Side-chain requirements of a minibinder against a DciA family protein

The target was a partial sequence of the Dna[CI] antecedent (DciA family) protein from Candidatus Erwinia haradaeae. Its binding site was largely helical, with a run of aliphatic and aromatic side chains flanked by basic residues, beside a loop and a short strand.

Target sequence: MRDHQPQLAQSFLEKAQKKSILQYIYQRITILNEVRLLSYKVIPESLHPWYNIANIHQNTLILNAANANYLMCLHYEKSNLLKTLQEKLLPSLKFIHIRIDPTITTQAAKITQDHHDRFYIDSE

Starting minibinder, 73 residues: SEEEAEKIYEEYKARLEELLDEEMTEEVLELATIANKETRKESPYASEASWKRIIAKQVLDIVEELAEEMENQ

The two are predicted to dock like this:
Amino acid sequence: MRDHQPQLAQSFLEKAQKKSILQYIYQRITILNEVRLLSYKVIPESLHPWYNIANIHQNTLILNAANANYLMCLHYEKSNLLKTLQEKLLPSLKFIHIRIDPTITTQAAKITQDHHDRFYIDSE
Amino acid sequence: SEEEAEKIYEEYKARLEELLDEEMTEEVLELATIANKETRKESPYASEASWKRIIAKQVLDIVEELAEEMENQ
């Protein structure tokens, strides 16, 4: 009769394939977290709440910054960060790309929420 | 803001459940939490809800990339 239907790749997975996928994801996340920890030694502490390590893809590290001001601050740190990462963790890394992710602002300290009111409080 | 972070987390979790299944989603989020343990110690300024959101976003990005690769094969 009809054999086991592979329906959709994501609808049913063999036990061995699930284990392999979980290990792959875990390895990817472990590397990203090692990058984040090392970045804390290069990037000034005042910037630490305002960026995240998003992904590494095609020898490019992708950073998310909370807004354009923090993107500019991180831009000045790119060359030192890249060099440190190449030397200590990721010798094949070639580029750092910085994007804006506004959701970082909502995750940050309560001070950020107060300034993100409909109007900037000081200027109202 | 903790409420906004938790709302966003639930959105990411729901998308993960569509791409994986409910059981795998719980497993991968738990593993990602373990992998982030040292980073969280170094960044005590973020709330638990904010960390759950960050972790879920990391996982979702990787899973979406993997799902796209599987579609192209």
């Amino acid at each position: 009769m009809r054999d086991h239907q592979p329906q959709l790749a994501q609808s049913f997975l063999e036990k061995a394939q699930k284990k392999s996928i979980l290990q792959y994801i875990y390895q990817r996340i472990t590397i990203l977290n090692e990058v984040r920890l090392l970045s804390y030694k290069v990037i000034p502490e005042s910037l630490h709440p305002w960026y995240n390590i998003a992904n590494i893809h095609q020898n490019t590290l992708i950073l998310n910054a909370a807004n354009a001001n923090y993107l500019m601050c991180l831009h000045y740190e790119k060359s030192n960060l890249l060099k440190t990462l190449q030397e200590k963790l990721l010798p094949s890394l070639k580029f750092i790309h910085i994007r804006i992710d506004p959701t970082i602002t909502t995750q940050a300290a309560k001070i950020t929420q107060d300034h993100h009111d409909r109007f900037y409080i000081d200027s109202e | 803001s903790e409420e906004e972070a938790e709302k966003i987390y639930e959105e990411y979790k729901a998308r993960l459940e569509e791409l994986l299944d409910e059981e795998m989603t719980e497993e991968v989020l738990e593993l990602a939490t373990i992998a982030n343990k040292e980073t969280r110690k170094e960044s005590p300024y973020a709330s638990e809800a904010s960390w759950k959101r960050i972790i879920a976003k990391q996982v979702l990005d990787i899973v979406e990339e993997l799902a796209e690769e599987m579609e192209n094969q």

All structures and binding outcomes described here were computed predictions, and none came from an experiment.

In the starting design, the binder's second helix laid Met24, Val28, Leu31 and Ala32 along target Ile21, Leu22, Ile25, Tyr26 and Ile29. The following loop brought binder Tyr45 to target Tyr40, His48 and Pro49. Binder Asp21 and Glu65 formed salt bridges with target Lys18 and Arg28, respectively. Every substitution was made in the binder, and each variant was built on and compared with the working design, the best found up to that point.

1. Changing leucine 20 to lysine and aspartate 21 to glutamate was expected to reduce affinity. Both lay in the loop before the second helix. Position 20 had no stable target contact in either form, while Glu21 lost the salt bridge to target Lys18 despite retaining the charge. The paired changes could not be judged separately, and the starting design was kept.

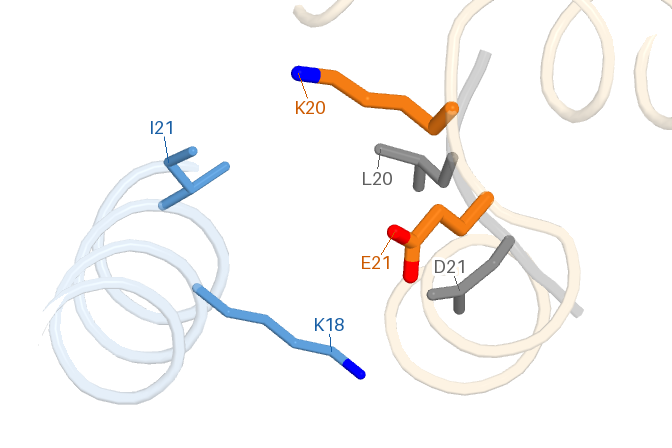
Aspartate 21 to glutamate and leucine 20 to lysine near target Lys18 and Ile21, with old side chains gray, new ones orange and target residues blue. Here and below, any dashes link polar atoms that lie close in one sampled model; some don't hold up in repeat predictions, and the text doesn't count them.

2. Threonine 39 to methionine, in the second helix, ranked better. Threonine had rested against target Arg36 and Leu37, whereas methionine lay against target Asn33 and Leu37 and hydrogen-bonded to Arg36 through its backbone. A longer, flexible side chain probably fitted this surface better, and methionine also favors helices more than threonine does. This variant became the working design.

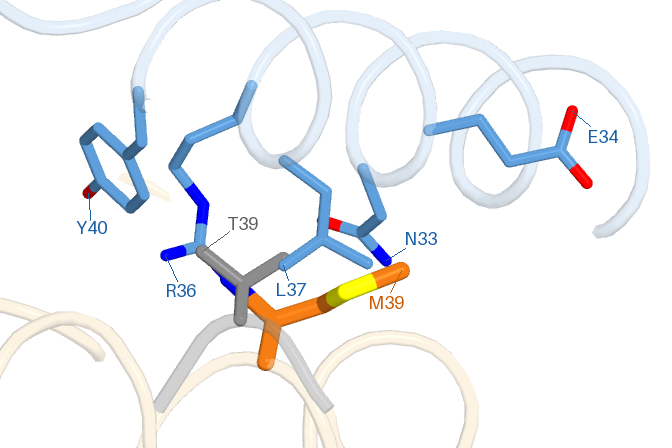
Threonine 39 to methionine, with target Asn33, Arg36, Leu37 and Tyr40.

3. Tyrosine 45 to methionine was predicted to be severely damaging. This loop residue left target Pro49 for target His115 and Arg118, the binder shifted, and its Met39 lost contact with target Asn33. Aromatic rings stack well on proline, so the tyrosine may have been holding the loop in place in this design.

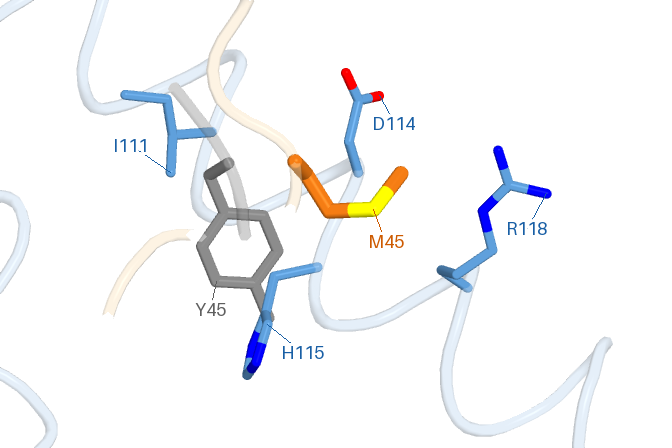
Tyrosine 45 to methionine, with the old binder laid onto the new pose beside target Ile111, His115 and Arg118.

4. A variant combining glutamate 18 to leucine, asparagine 36 to isoleucine, lysine 57 to tyrosine and glutamine 58 to valine ranked far worse. Binder Asn36 had hydrogen-bonded to target Asn33, and binder Gln58 to the backbone of target Ile53, bonds that neither aliphatic side chain could make. The variant could not be placed reliably on the target, however, so its contacts offered no explanation.

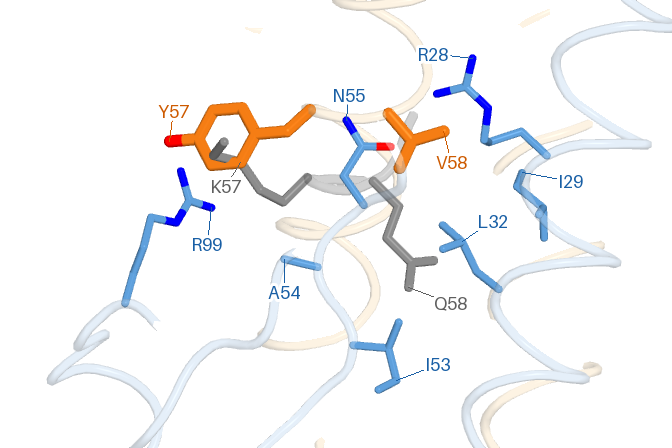
Glutamine 58 to valine and lysine 57 to tyrosine, with target Ile29, Leu32, Ile53 and Arg99.

5. Glutamate 27 to glutamine, leucine 31 to isoleucine, glutamate 42 to aspartate and serine 50 to threonine were together expected to give a much weaker binder. The shorter Asp42 no longer reached target Leu37, Thr50 lost its hold on target Gln107, and Ile31 moved from target Leu22 to Tyr26. The whole binder shifted, and no single substitution could be blamed.

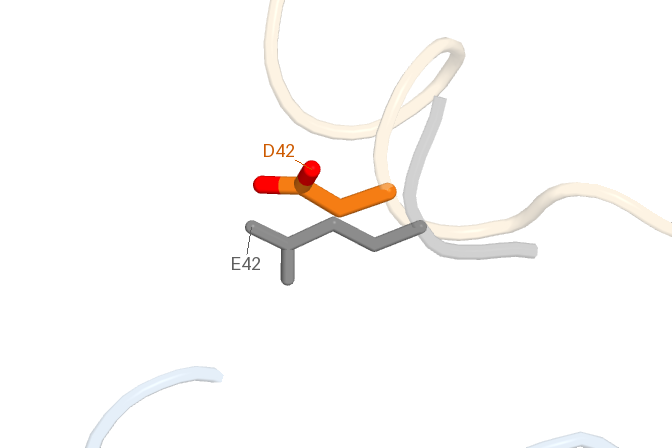
Glutamate 42 to aspartate, with the old binder laid onto the new pose and no target residue near enough to draw.

6. Tyrosine 45 to phenylalanine with alanine 67 to isoleucine was expected to reduce affinity sharply. Phe45 still lay against target Pro49, and Ile67 made no lasting contact. In the third helix, binder Gln58 lost its hydrogen bond to target Ile53, and binder Val59 and Ile62 parted from target Ile25 and Tyr24. These losses may have mattered more than the small local changes.

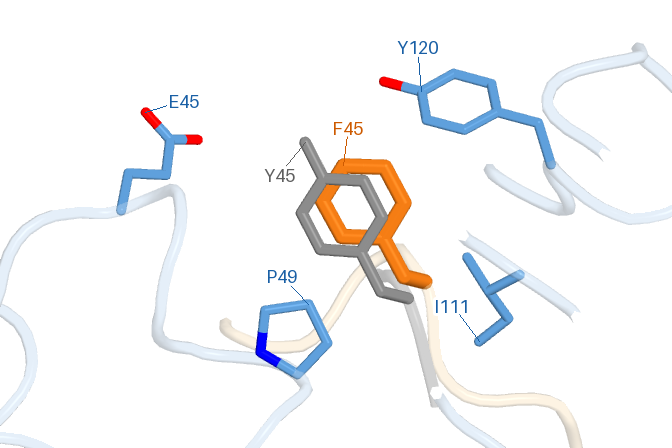
Tyrosine 45 to phenylalanine, with target Pro49, Ile111 and Tyr120.

7. Aspartate 21 to serine ranked worse. In this working design Asp21 had no persistent partner, and serine only grazed target Leu13, so a broken salt bridge could not explain the result. Binder Glu27 and Ala32 lost contact with target Leu22 and Ile29, suggesting that the loop influenced how the second helix sat.

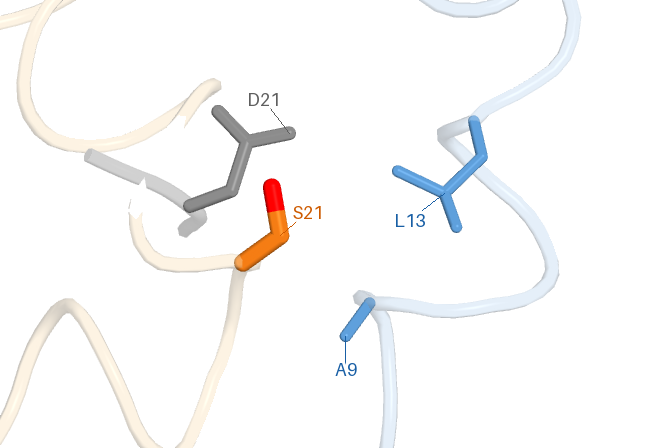
Aspartate 21 to serine, with target Ala9 and Leu13.

8. Leucine 19 to histidine, alanine 35 to isoleucine, tryptophan 51 to tyrosine and glutamine 58 to leucine were predicted to be highly damaging as a set. Ile35 added contact with target Ile29, but Tyr51 lost the tryptophan's contact with target Arg36. Leu58 stayed against target Leu32 but lacked the amide that had bonded to target Ile53. Any of the substitutions could have contributed.

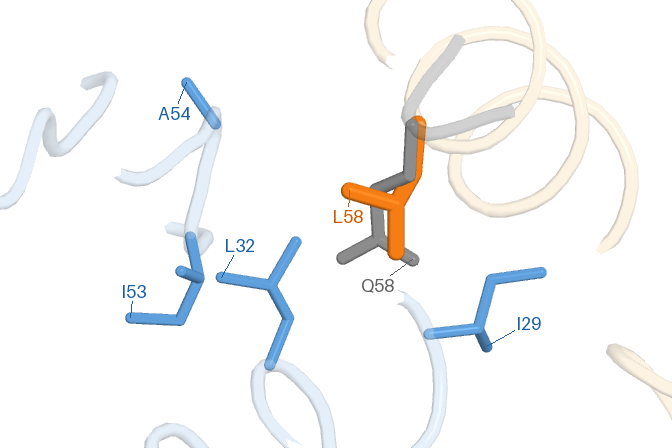
Glutamine 58 to leucine, with target Ile29, Leu32 and Ile53.

9. Leucine 19 to tyrosine, alone, ranked far worse. This first-helix leucine had only brushed target Leu8 and Ala9, and tyrosine found no stable partner, yet the binder moved on the target. Direct contacts did not account for so large an effect; leucine may instead have supported the binder's own helical bundle.

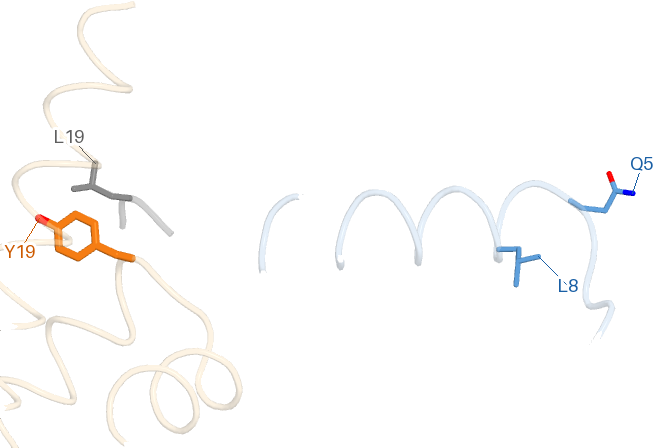
Leucine 19 to tyrosine, with target Gln5 and Leu8.

10. With aspartate 61 to lysine and glutamate 65 to histidine, the variant was expected to be a weaker binder. These third-helix acids had formed salt bridges with target Arg99 and Arg28, respectively, and both bridges disappeared. His65 remained against target His57, and binder Lys57 paired with target Asp101, but this apparently did not compensate for removing negative charge opposite the arginines.

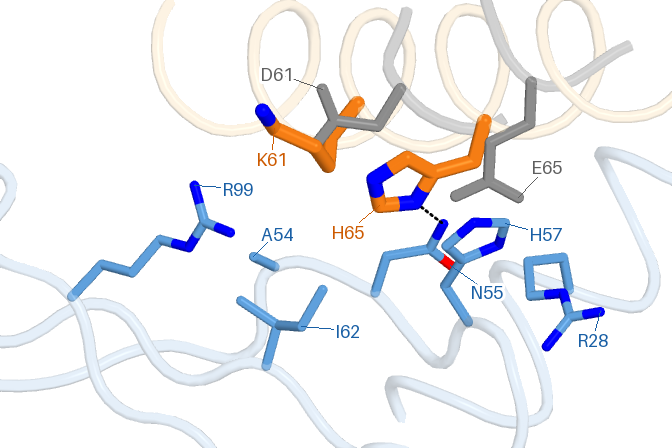
Glutamate 65 to histidine and aspartate 61 to lysine, with target Arg28, His57 and Arg99.

11. Leucine 19 to tyrosine, methionine 39 to threonine, tyrosine 45 to phenylalanine and serine 50 to threonine together ranked worse. The restored Thr39 gave up target Asn33 and Leu37, Thr50 only skimmed target Gln107, and Phe45 lay against target His48 and Pro49. The penalty was milder than for Tyr19 alone, suggesting that the effects did not simply add.

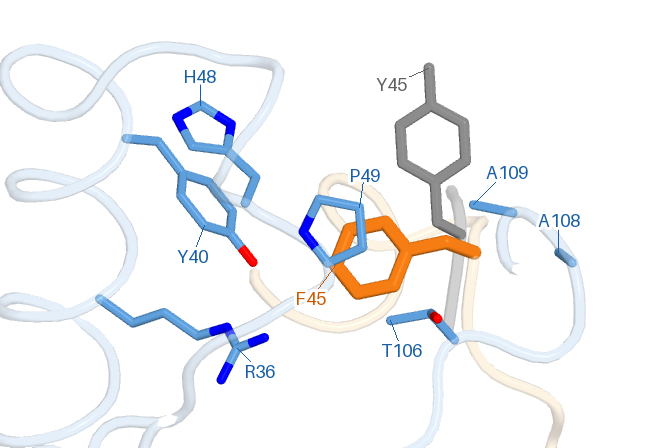
Tyrosine 45 to phenylalanine, with target Tyr40, His48 and Pro49.

12. Leucine 19 to glutamine was expected to reduce affinity greatly. Glutamine made no stable target contact, but the binder shifted, its Met39 leaving target Asn33 and its Gln58 losing the bond to target Ile53. A polar replacement thus fared as poorly as a bulky aromatic one, consistent with a structural role for leucine.

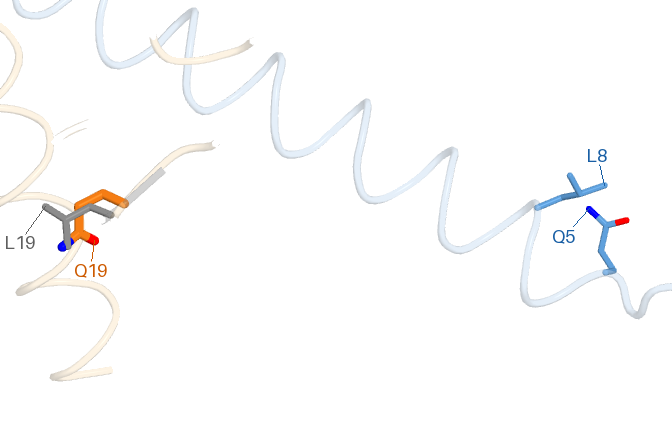
Leucine 19 to glutamine, with target Gln5 and Leu8.

13. Glutamate 2 to alanine and glutamate 71 to threonine were predicted to be tolerated, leaving the ranking about the same. These residues near the binder's ends had made only glancing contact with target Lys110 and His4, and losing it seemed to matter little. The working design was retained.

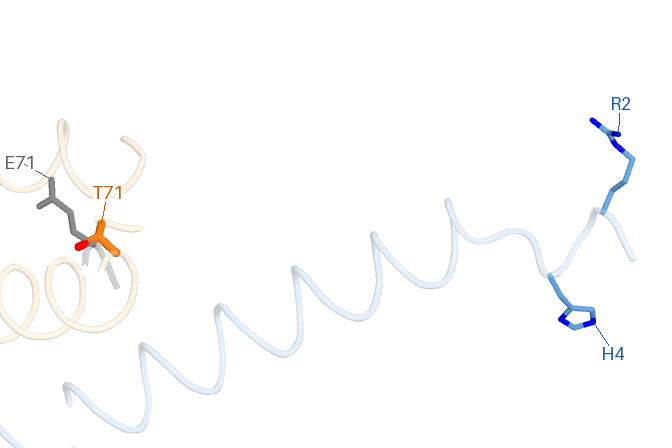
Glutamate 71 to threonine, with target Arg2 and His4.

14. Glutamate 42 to glutamine was predicted to be strongly damaging. The side chain still rested on target Leu37, but the binder shifted, separating its Trp51 from target Arg36 and breaking the bond from its Gln58 to target Ile53. Since glutamine is similar in size, the charge may have mattered, although no salt bridge at this position explained why.

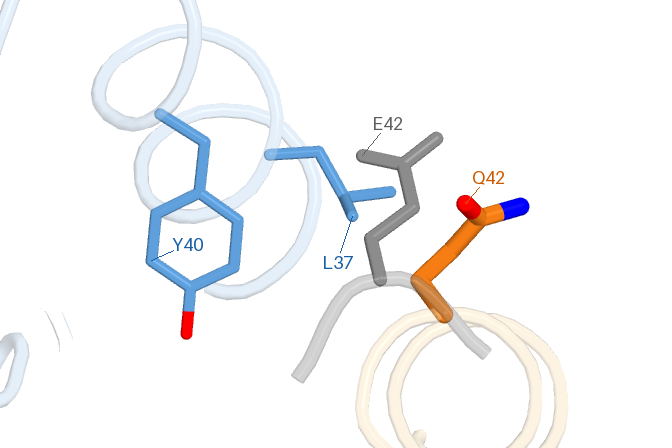
Glutamate 42 to glutamine, with target Leu37 and Tyr40.

15. Isoleucine 8 to leucine, glutamate 27 to tyrosine, leucine 31 to phenylalanine and glutamine 58 to glutamate ranked far worse in combination. Glu58 formed a salt bridge with target Arg36 but abandoned target Ile29, Leu32 and Ile53, while Phe31 moved from target Leu22 to Tyr26 and Ile29. The new charge pair apparently did not offset what the displaced binder lost.

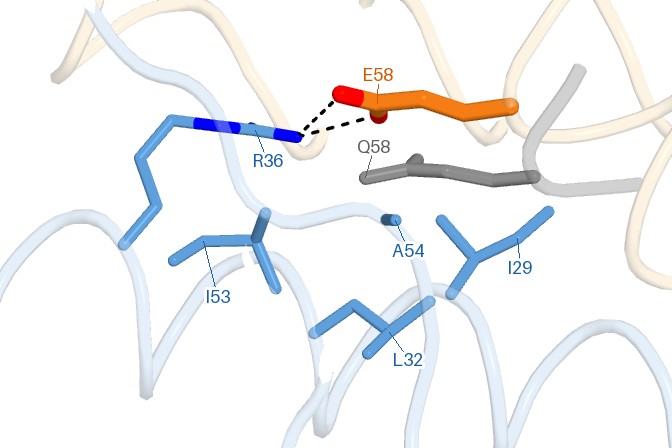
Glutamine 58 to glutamate, with target Ile29, Leu32, Arg36 and Ile53.

16. Leucine 31 to isoleucine, alanine 35 to histidine, alanine 46 to tyrosine and lysine 52 to phenylalanine were together expected to enhance affinity. Ile31 spanned target Leu22, Ile25 and Tyr26, and His35 covered target Tyr26, Ile29 and Thr30. In the loop, where Ala46 had lacked a partner, Tyr46 hydrogen-bonded to the backbone of target Pro49 and Tyr51 and lay against target Pro49, Gln107 and Ala108. Position 52 made no stable contact before or after. The rings replacing alanines plausibly filled unused space, though neither was tested alone. All four substitutions entered the working design.

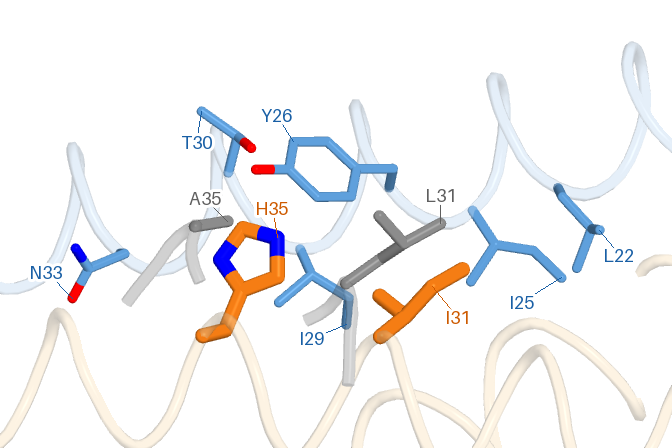
Alanine 35 to histidine and leucine 31 to isoleucine, with target Leu22, Ile25, Tyr26, Ile29 and Thr30.

17. Tyrosine 45 to methionine with valine 59 to alanine was predicted to be advantageous. Met45 lost a hydrogen bond to target His48 but stayed against target Tyr40, His48 and Pro49 and added Ile111. The smaller Ala59 only grazed target Ile29, while binder His35 gained a hydrogen bond to the backbone of target Tyr26. Unlike in variant 3, binder Tyr46 was present and may have secured the loop, although a contribution from Ala59 could not be excluded. Both substitutions were kept.

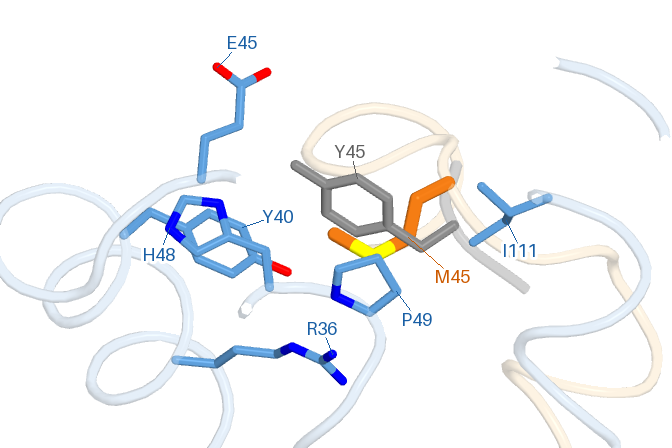
Tyrosine 45 to methionine, with target Tyr40, His48, Pro49 and Ile111.

Variant 17 was the best design overall and ranked far better than the start, carrying Ile31, His35, Met39, Met45, Tyr46, Phe52 and Ala59.

Final sequence: SEEEAEKIYEEYKARLEELLDEEMTEEVLEIATIHNKEMRKESPMYSEASWFRIIAKQALDIVEELAEEMENQ

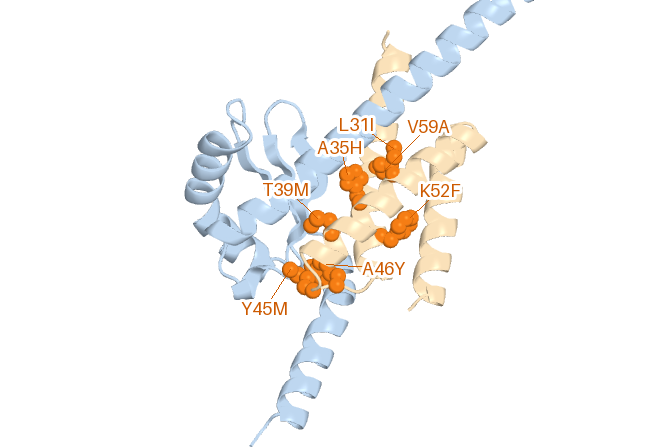
The final complex, with the target pale blue, the binder pale orange and side chains that differ from the start as orange spheres.

Overall, the predictions favored a binder that covered the target's helical face from Leu22 to Leu37, with an aliphatic residue at binder position 31, histidine at 35 and methionine at 39. Only Met39 was shown to improve the ranking by itself. Around target Pro49, they favored a loop with a tyrosine ring, and accepted methionine at binder position 45 only alongside Tyr46 and its accompanying substitutions. On the third helix, they favored glutamine at 58, able to bond to the backbone of target Ile53, and acids at 61 and 65 facing the target's arginines, though this evidence came from combined changes.

The predictions disfavored replacing binder Leu19 or Asp21 and neutralizing binder Glu42, even though direct contacts explained little of those losses. Variants that placed an aliphatic or acidic residue at binder position 58, or removed the acids at 61 and 65, also ranked worse. Added surface coverage was favored when the binder kept its position on the target, whereas every variant that displaced it ranked far worse.